# Designing a minibinder against an XRE family transcriptional regulator from Bacillaceae

Target sequence: MRELNLDDLLELADEEDKLLNKKLKISKIIYETMKERNLSMKKVADQIEGIGSANISRIVHGENYKINALLKVLELLDLELEVVSKKVEK

Starting binder sequence: SEEELRESLEKAKERAEKEIKIFSEKAKDPKKREKAEEIISYLRDLLEVIEKIFAGLDEEDEEEVEFYMGEREKLLMIIQRSKKRFAQ

A model of the two together, with the target as the first chain:
Amino acid sequence: MRELNLDDLLELADEEDKLLNKKLKISKIIYETMKERNLSMKKVADQIEGIGSANISRIVHGENYKINALLKVLELLDLELEVVSKKVEK
Amino acid sequence: SEEELRESLEKAKERAEKEIKIFSEKAKDPKKREKAEEIISYLRDLLEVIEKIFAGLDEEDEEEVEFYMGEREKLLMIIQRSKKRFAQ
């Protein structure tokens, strides 16, 4: 197994921060939508079978959660998840 | 204590605005541009979060303040680490 050097560790940490930032943006949209609709974490959890308030809290706070849980919350909130390919650079 | 929080947030806002100017100058170097612009993007996100905290304080909405304070804390961590990596 190759030994990781400092540059490798810095790259991994940078990727982790980029992932966290993306989760923060998702969390913001979900929180703001819940706030607009006057939905608490409990109310959201009550409307989704198999999803507890702890799962909602993890999503809202950018913590680690399963993609299926996120998709169920998005569906309840009438939010879409769109995945786009990056364009080829010229 | 609210007055202390508002003062701290104003200072954080001023620091973020100053750092955006600093990294905007660093972005003029094509070799550093991508990373500098990434840091600027994080700093702009932080400014938006700070404004949301002010709004929550004005509305006396403790839950909203708590949420965005958590967002602020995470963004500050990302920014601090990104600046350290930029200097590497």
């Amino acid at each position: 197994m190759r030994e990781l050097n400092l540059d490798d560790l810095l790259e991994l940490a940078d990727e982790e921060d980029k992932l966290l930032n993306k989760k923060l943006k998702i969390s913001k949209i979900i929180y703001e939508t819940m706030k607009e609709r006057n939905l608490s974490m409990k109310k959201v959890a009550d409307q989704i079978e198999g999803i507890g308030s702890a799962n909602i809290s993890r999503i809202v706070h950018g913590e680690n959660y399963k993609i299926n849980a996120l998709l169920k919350v998005l569906e309840l909130l009438d939010l879409e998840l769109e995945v786009v390919s990056k364009k080829v650079e010229k | 204590s609210e007055e202390e929080l508002r003062e701290s947030l104003e200072k954080a806002k001023e620091r973020a605005e100053k750092e955006i100017k600093i990294f905007s100058e660093k972005a003029k170097d094509p070799k550093k541009r991508e990373k500098a612009e990434e840091i600027i993007s994080y700093l702009r996100d932080l400014l938006e979060v700070i404004e949301k905290i002010f709004a929550g304080l004005d509305e006396e909405d403790e839950e909203e303040v708590e949420f965005y304070m958590g967002e602020r804390e995470k963004l500050l961590m990302i920014i601090q680490r990104s600046k350290k990596r930029f200097a590497q």

All structures and binding effects described here were computed, not measured.

## Design 1: L75Q

L75, on the binder's third helix, lay against target L24. With L75Q in place, the verdict was a predicted equivalent binder, and the starting sequence remained the current lead.

The glutamine formed a hydrogen bond to target N21. A polar contact had replaced a hydrophobic one, apparently at about equal value.

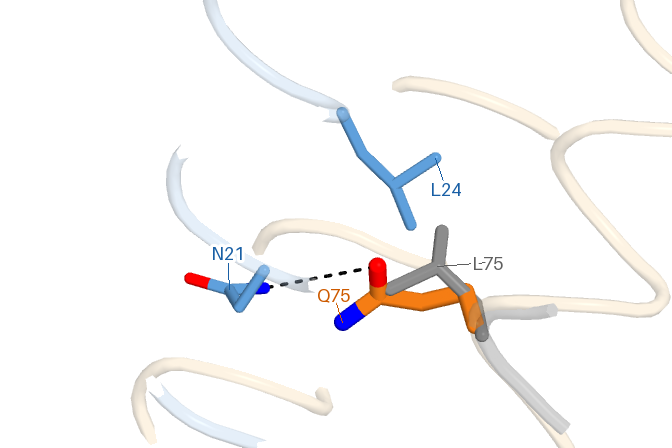
The L75Q swap beside target N21 and L24, with the old side chain in gray, the new one in orange and target residues in blue. Each close-up shows one of several predicted models, with close polar atoms joined by dashes; a bond that most other predictions lack is treated as absent in the text.

## Design 2: E64R

Binder E64, early in helix 3, made a salt bridge with target K35. Once E64R was in the sequence, predicted affinity was higher, and this design became the current lead.

R64 paired with target E32, displacing binder K52, while binder E63 took up the bridge to target K35. Binder Y68 also settled against target E32. The charge reversal probably worked because this patch offered both an acid and a base, and a neighboring glutamate could assume the old role.

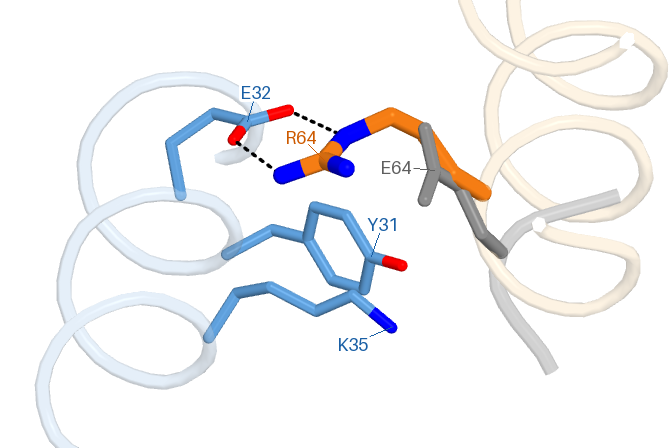
The E64R swap with target Y31, E32 and K35.

## Design 3: F67L/R81K/R85Y

Three swaps fell on helix 3. F67 had rested against target K28, Y31 and V60, R81 had paired with target D17, and R85 had bridged target D14 and D17 while covering L10. Modelled binding dropped sharply with F67L/R81K/R85Y, and the swaps were discarded.

L67 shifted from target K28 toward H61, and K81 preserved the bridge to D17. Y85 still covered L10 but, being uncharged, lost the salt bridges. That loss was a plausible cause, although no swap was tested alone.

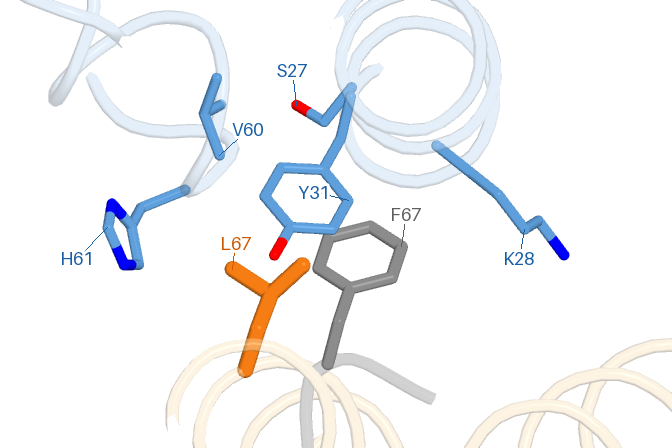
The F67L swap with target S27, K28, Y31, V60 and H61.

## Design 4: I78Y/Q88F

I78 on helix 3 nestled among target D17, L20 and N21, and the binder's terminal Q88 grazed target L10. The prediction for I78Y/Q88F was greatly reduced binding, so the current lead stood.

Y78 kept the isoleucine's neighbors and also reached target L24, while F88 found no lasting partner. These contacts did not explain so large a loss, though the ring at 78 may have been too bulky for its site.

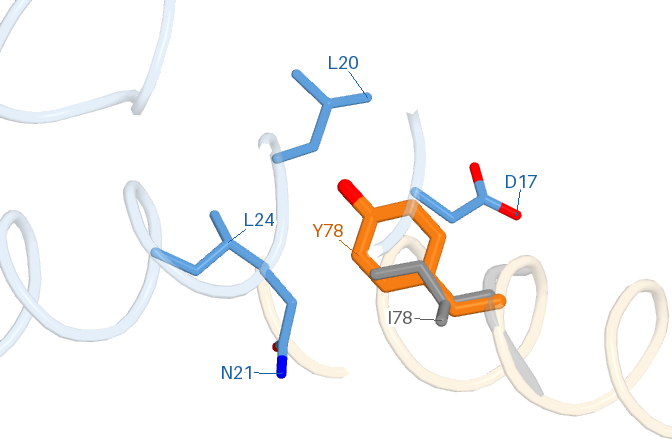
The I78Y swap with target D17, L20, N21 and L24.

## Design 5: E38S/K74Y/R81Y

Binder E38 on helix 2 paired with target K18 but lay near the like-charged D14. On helix 3, K74 touched target L24 and hydrogen-bonded to the backbone of H61, and R81 bridged D17. E38S/K74Y/R81Y loosened the predicted grip severely and was not kept.

The variant could not be placed reliably on the target, so its contacts were unknown. Removing three charged side chains together may have left too little to orient the binder.

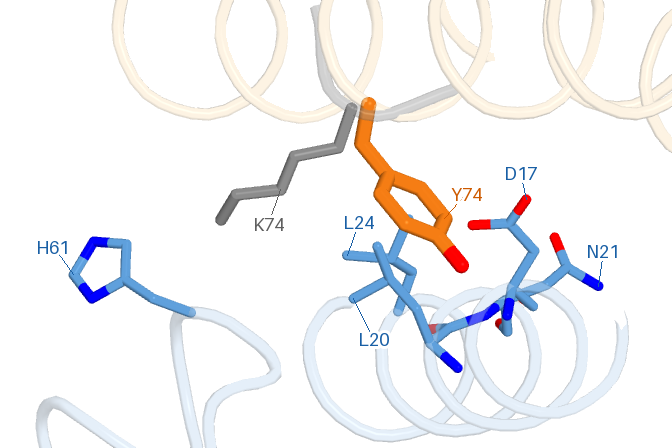
The K74Y swap, overlaid on the earlier design's pose, with target D17, L20, N21, L24 and H61.

## Design 6: R64K/I78V/R85L

Along helix 3, R64 bridged target E32, I78 contacted D17, L20 and N21, and R85 held D14 and D17 beside L10. The R64K/I78V/R85L variant was judged a much poorer binder by prediction, leaving the current lead unchanged.

K64 only brushed target Y31, and binder K52 reclaimed E32. The smaller V78 touched only target D17, and L85 lay against D14 with no charge to offer it. As in design 3, a large loss accompanied an uncharged residue at 85, making that swap the likeliest suspect.

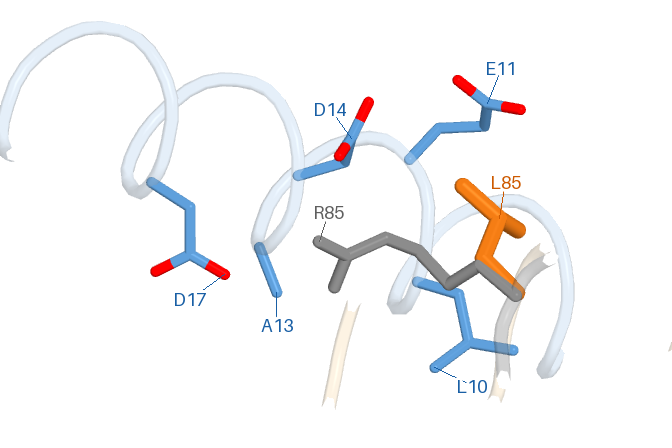
The R85L swap with target L10, E11, A13, D14 and D17.

## Design 7: E48K/Y68F/R85K

E48 on helix 2 paired with target K28. On helix 3, Y68 contacted target K28 and hydrogen-bonded to E32, while R85 engaged L10, D14 and D17. With E48K/Y68F/R85K, computed affinity was far lower, and none of the swaps was carried forward.

K48 placed a positive charge near target K28, and F68 lacked the hydroxyl that had bonded to E32. K85 bridged target E11 and D14 but let go of D17 and L10. Lysine may have been a poor substitute for arginine's broad guanidinium group, but the other swaps could equally have caused the decline.

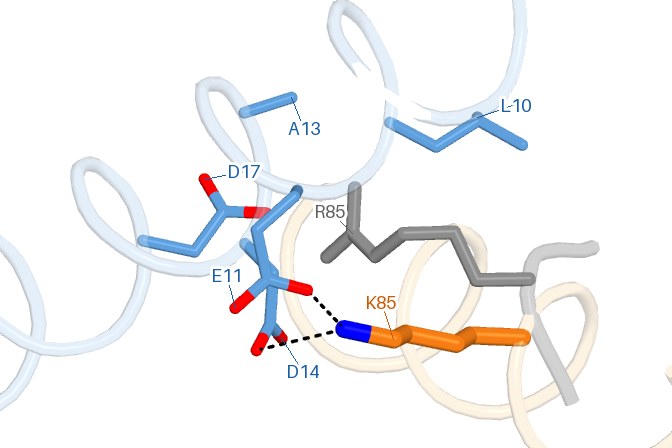
The R85K swap with target L10, E11, A13, D14 and D17.

## Design 8: D61A/R81N

D61, in the loop before helix 3, formed a salt bridge with target K35, and binder R81 formed one with target D17. Modelled binding fell steeply with D61A/R81N, and the current lead was retained.

No dependable bound structure emerged. The swaps removed charged partners near opposite ends of the interface, which might have left the helix poorly anchored.

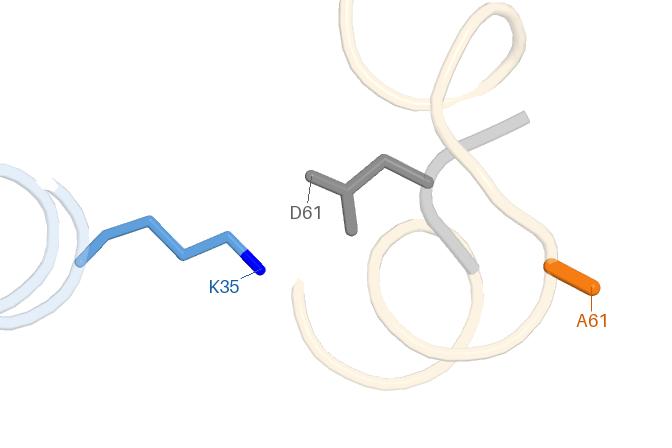
The D61A swap, overlaid on the earlier design's pose, with target K35.

## Design 9: F67Y/M77G

On helix 3, F67 contacted target K28, Y31 and V60, whereas M77 had no persistent partner on the target. F67Y/M77G was predicted to enhance binding and became the current lead.

Y67 stayed against target Y31 and V60, reached H61, and hydrogen-bonded to the S27 side chain and the backbones of S27 and V60. Binder E63 and Y68 also engaged target Y31. Tyrosine seemed to suit this mixed polar and hydrophobic site. G77 remained out of contact, but an indirect effect on the helix could not be excluded.

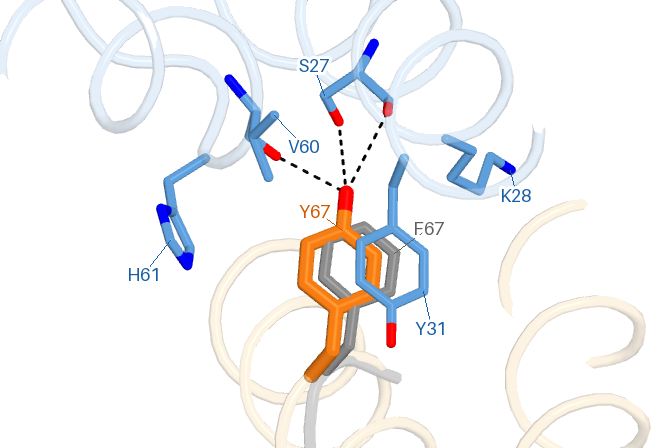
The F67Y swap with target S27, K28, Y31, V60 and H61.

## Design 10: L75V/R81Y/R85V

Binder L75 now only skimmed target N21 and L24. Farther along helix 3, R81 bridged target D17, and R85 bridged D14 and D17. L75V/R81Y/R85V greatly weakened the predicted hold and was set aside.

The placement of this variant was too uncertain to read contacts from. With both arginines gone, the target's aspartates had probably lost their main counter-charges.

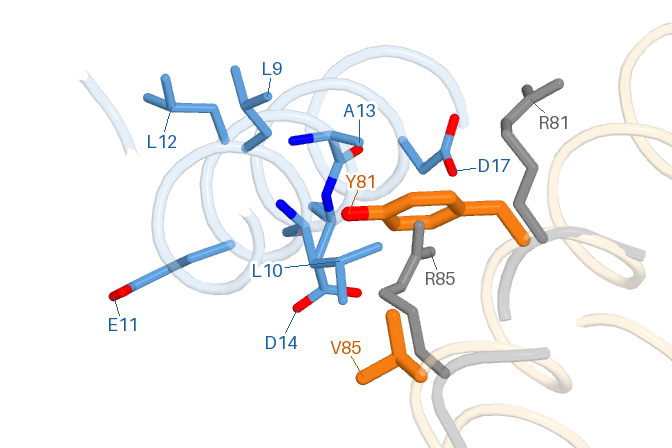
The R85V and R81Y swaps, overlaid on the earlier design's pose, with target L10, D14, D17 and their neighbors.

## Design 11: K35R/Y68F/I78E

The binder's own K35, on helix 2, had no consistent target contact. Y68 lay along target K28, Y31 and E32, hydrogen-bonding to the last, and I78 sat among D17, L20 and N21. The computed verdict on K35R/Y68F/I78E was a badly impaired binder, and the current lead stayed.

R35 came just within reach of target D14, and F68 again gave up the bond to E32. E78 bonded to the backbone of target N21 but brought a negative charge close to D17. That repulsion was a likely contributor, perhaps along with the missing hydroxyl.

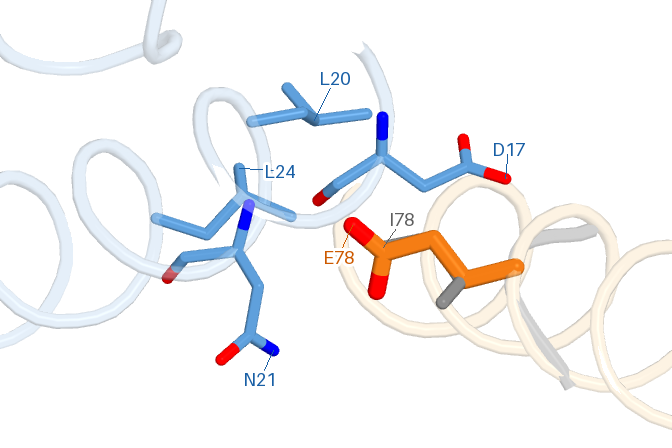
The I78E swap with target D17, L20, N21 and L24.

## Design 12: V49N/E71S/I78V

V49 on helix 2 lightly touched target K28. On helix 3, E71 hydrogen-bonded to target S27, and I78 contacted D17, L20 and N21. After V49N/E71S/I78V, predicted affinity was essentially unchanged, and the swaps were not adopted.

N49 left the interface, S71 grazed target L24, and V78 retained D17 and L20. Both binder 71 and Y67 lost their bonds to the S27 side chain, suggesting that these were dispensable. Valine appeared tolerable at 78, which pointed further toward the other swaps in design 6.

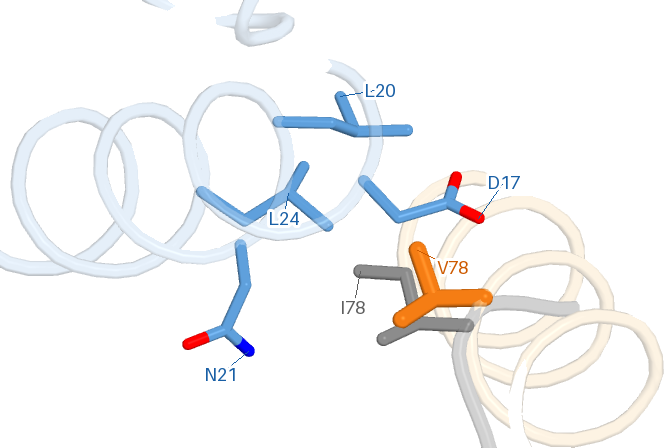
The I78V swap with target D17, L20, N21 and L24.

## Design 13: E14A/Y67F/E71Q

Binder E14 on helix 1 lay outside the interface. Y67 hydrogen-bonded to target S27 and V60 and touched Y31 and H61, while E71 also bonded to S27. Modelled binding held about steady with E14A/Y67F/E71Q, so the current lead continued.

A14 stayed clear of the target, F67 returned to target K28, Y31 and V60, and Q71 bonded to the backbone of L24. Binder E48 also regained its bridge to target K28. Either these contacts compensated for the lost hydroxyl, or it mattered less than design 9 had suggested.

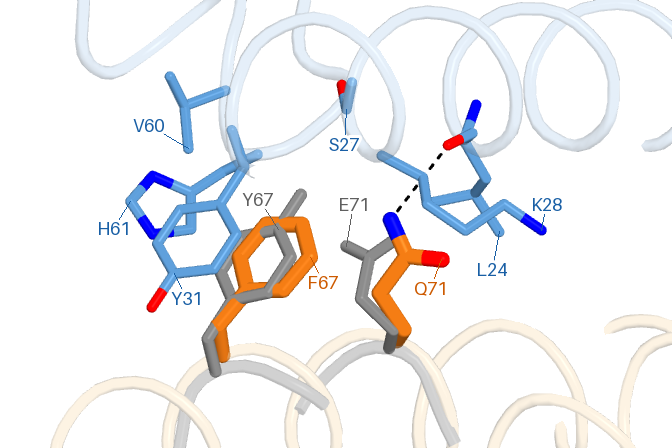
The Y67F and E71Q swaps with target L24, S27, K28, Y31, V60 and H61.

## Design 14: D45K

D45 on helix 2 hydrogen-bonded to target N21 and formed a salt bridge with target K25. D45K was predicted to reduce binding and was dropped.

K45 lost both interactions and set its positive charge beside target K25. Since this swap came alone, the decline could be assigned to it, most likely because attraction had become repulsion.

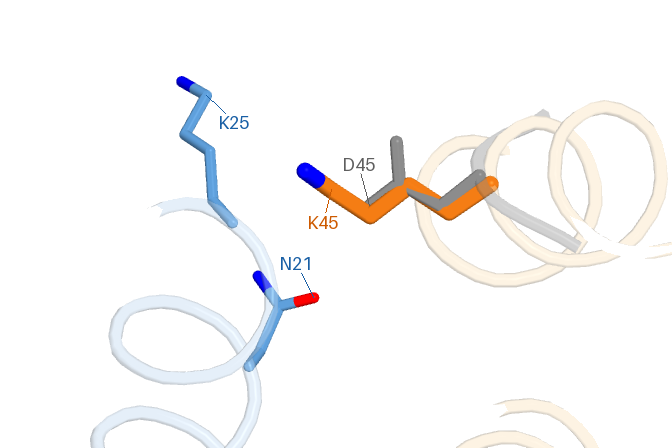
The D45K swap with target N21 and K25.

## Design 15: E4R/E38Q/L75Q

E4 on helix 1 made no regular target contact. E38 on helix 2 bridged target K18 while lying near D14, and L75 on helix 3 skimmed N21 and L24. E4R/E38Q/L75Q tightened the predicted grip and became the current lead.

R4 stayed away from the target. Q38 still lay against target K18, giving up the salt bridge but also the repulsion from D14, and Q75 bonded to N21. Binder E71 gained a bridge to target K28, and R85 reached A13. L75Q alone had been neutral in the starting sequence, so relief of repulsion was an attractive but unproven explanation.

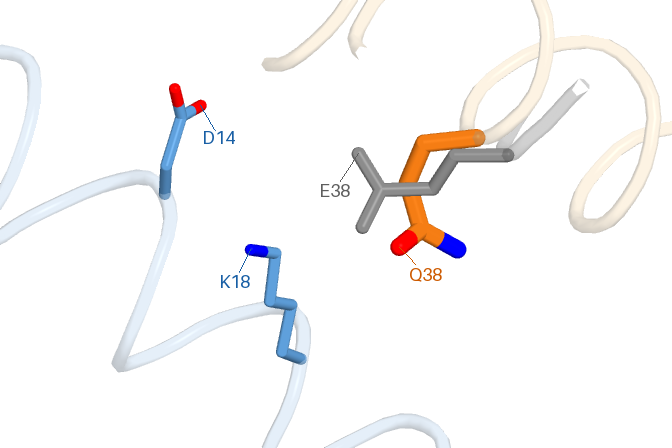
The E38Q swap with target D14 and K18.

## Design 16: D45E/R64K

Binder D45 engaged target N21 and K25, and R64 bridged target E32 while lying against the like-charged K35. D45E/R64K gave a predicted equivalent binder, and the current lead was kept.

E45 preserved both of the aspartate's interactions, consistent with a preference for an acid there. K64 released target E32, but binder K52 stepped in, which probably cushioned the change.

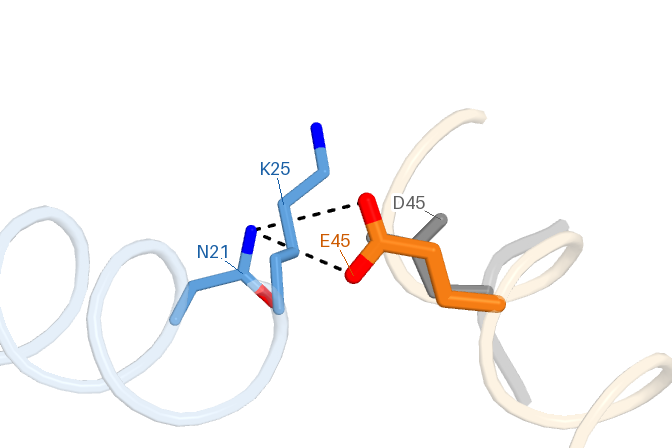
The D45E swap with target N21 and K25.

## The resulting binder

Design 15 was the best overall, carrying E4R/E38Q/E64R/F67Y/L75Q/M77G. It was predicted to bind far better than the starting sequence, with a confidently modelled interface.

Final binder sequence: SEERLRESLEKAKERAEKEIKIFSEKAKDPKKREKAEQIISYLRDLLEVIEKIFAGLDEEDEERVEYYMGEREKQLGIIQRSKKRFAQ

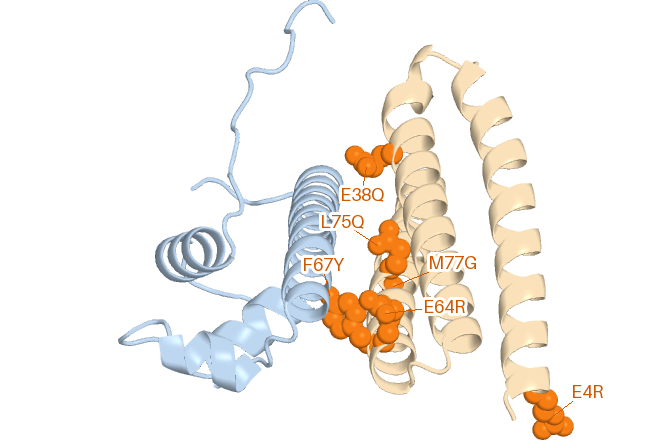
The whole final complex, with the target in pale blue, the binder in pale orange and the side chains that differ from the start as orange spheres.

## What the target wanted from a binder

The predictions favored a binder whose third helix carried most of the interface, supported by helix 2. Arginines at binder 81 and 85 matched the target's acidic D14 and D17. Every design that replaced either fared far worse, even with lysine, although other swaps always came along.

In the middle, the models favored a compact aliphatic residue at binder 78, isoleucine or valine, against target L20, and an aromatic ring at 67 against target Y31. Binder K74, bonded to the backbone of target H61, and Y68, bonded to E32, were worth preserving on less direct evidence. Positions 71 and 75 accepted some variation, and neutral glutamine appeared suitable at 38.

Around the edges, the predictions favored an acid at binder 45 for target K25, a base at 64 near target E32, and acids at 61 and 63 for target K35. They argued against lysine at 45, against stripping several salt bridges at once, and, more tentatively, against a bulky ring or an acid at 78.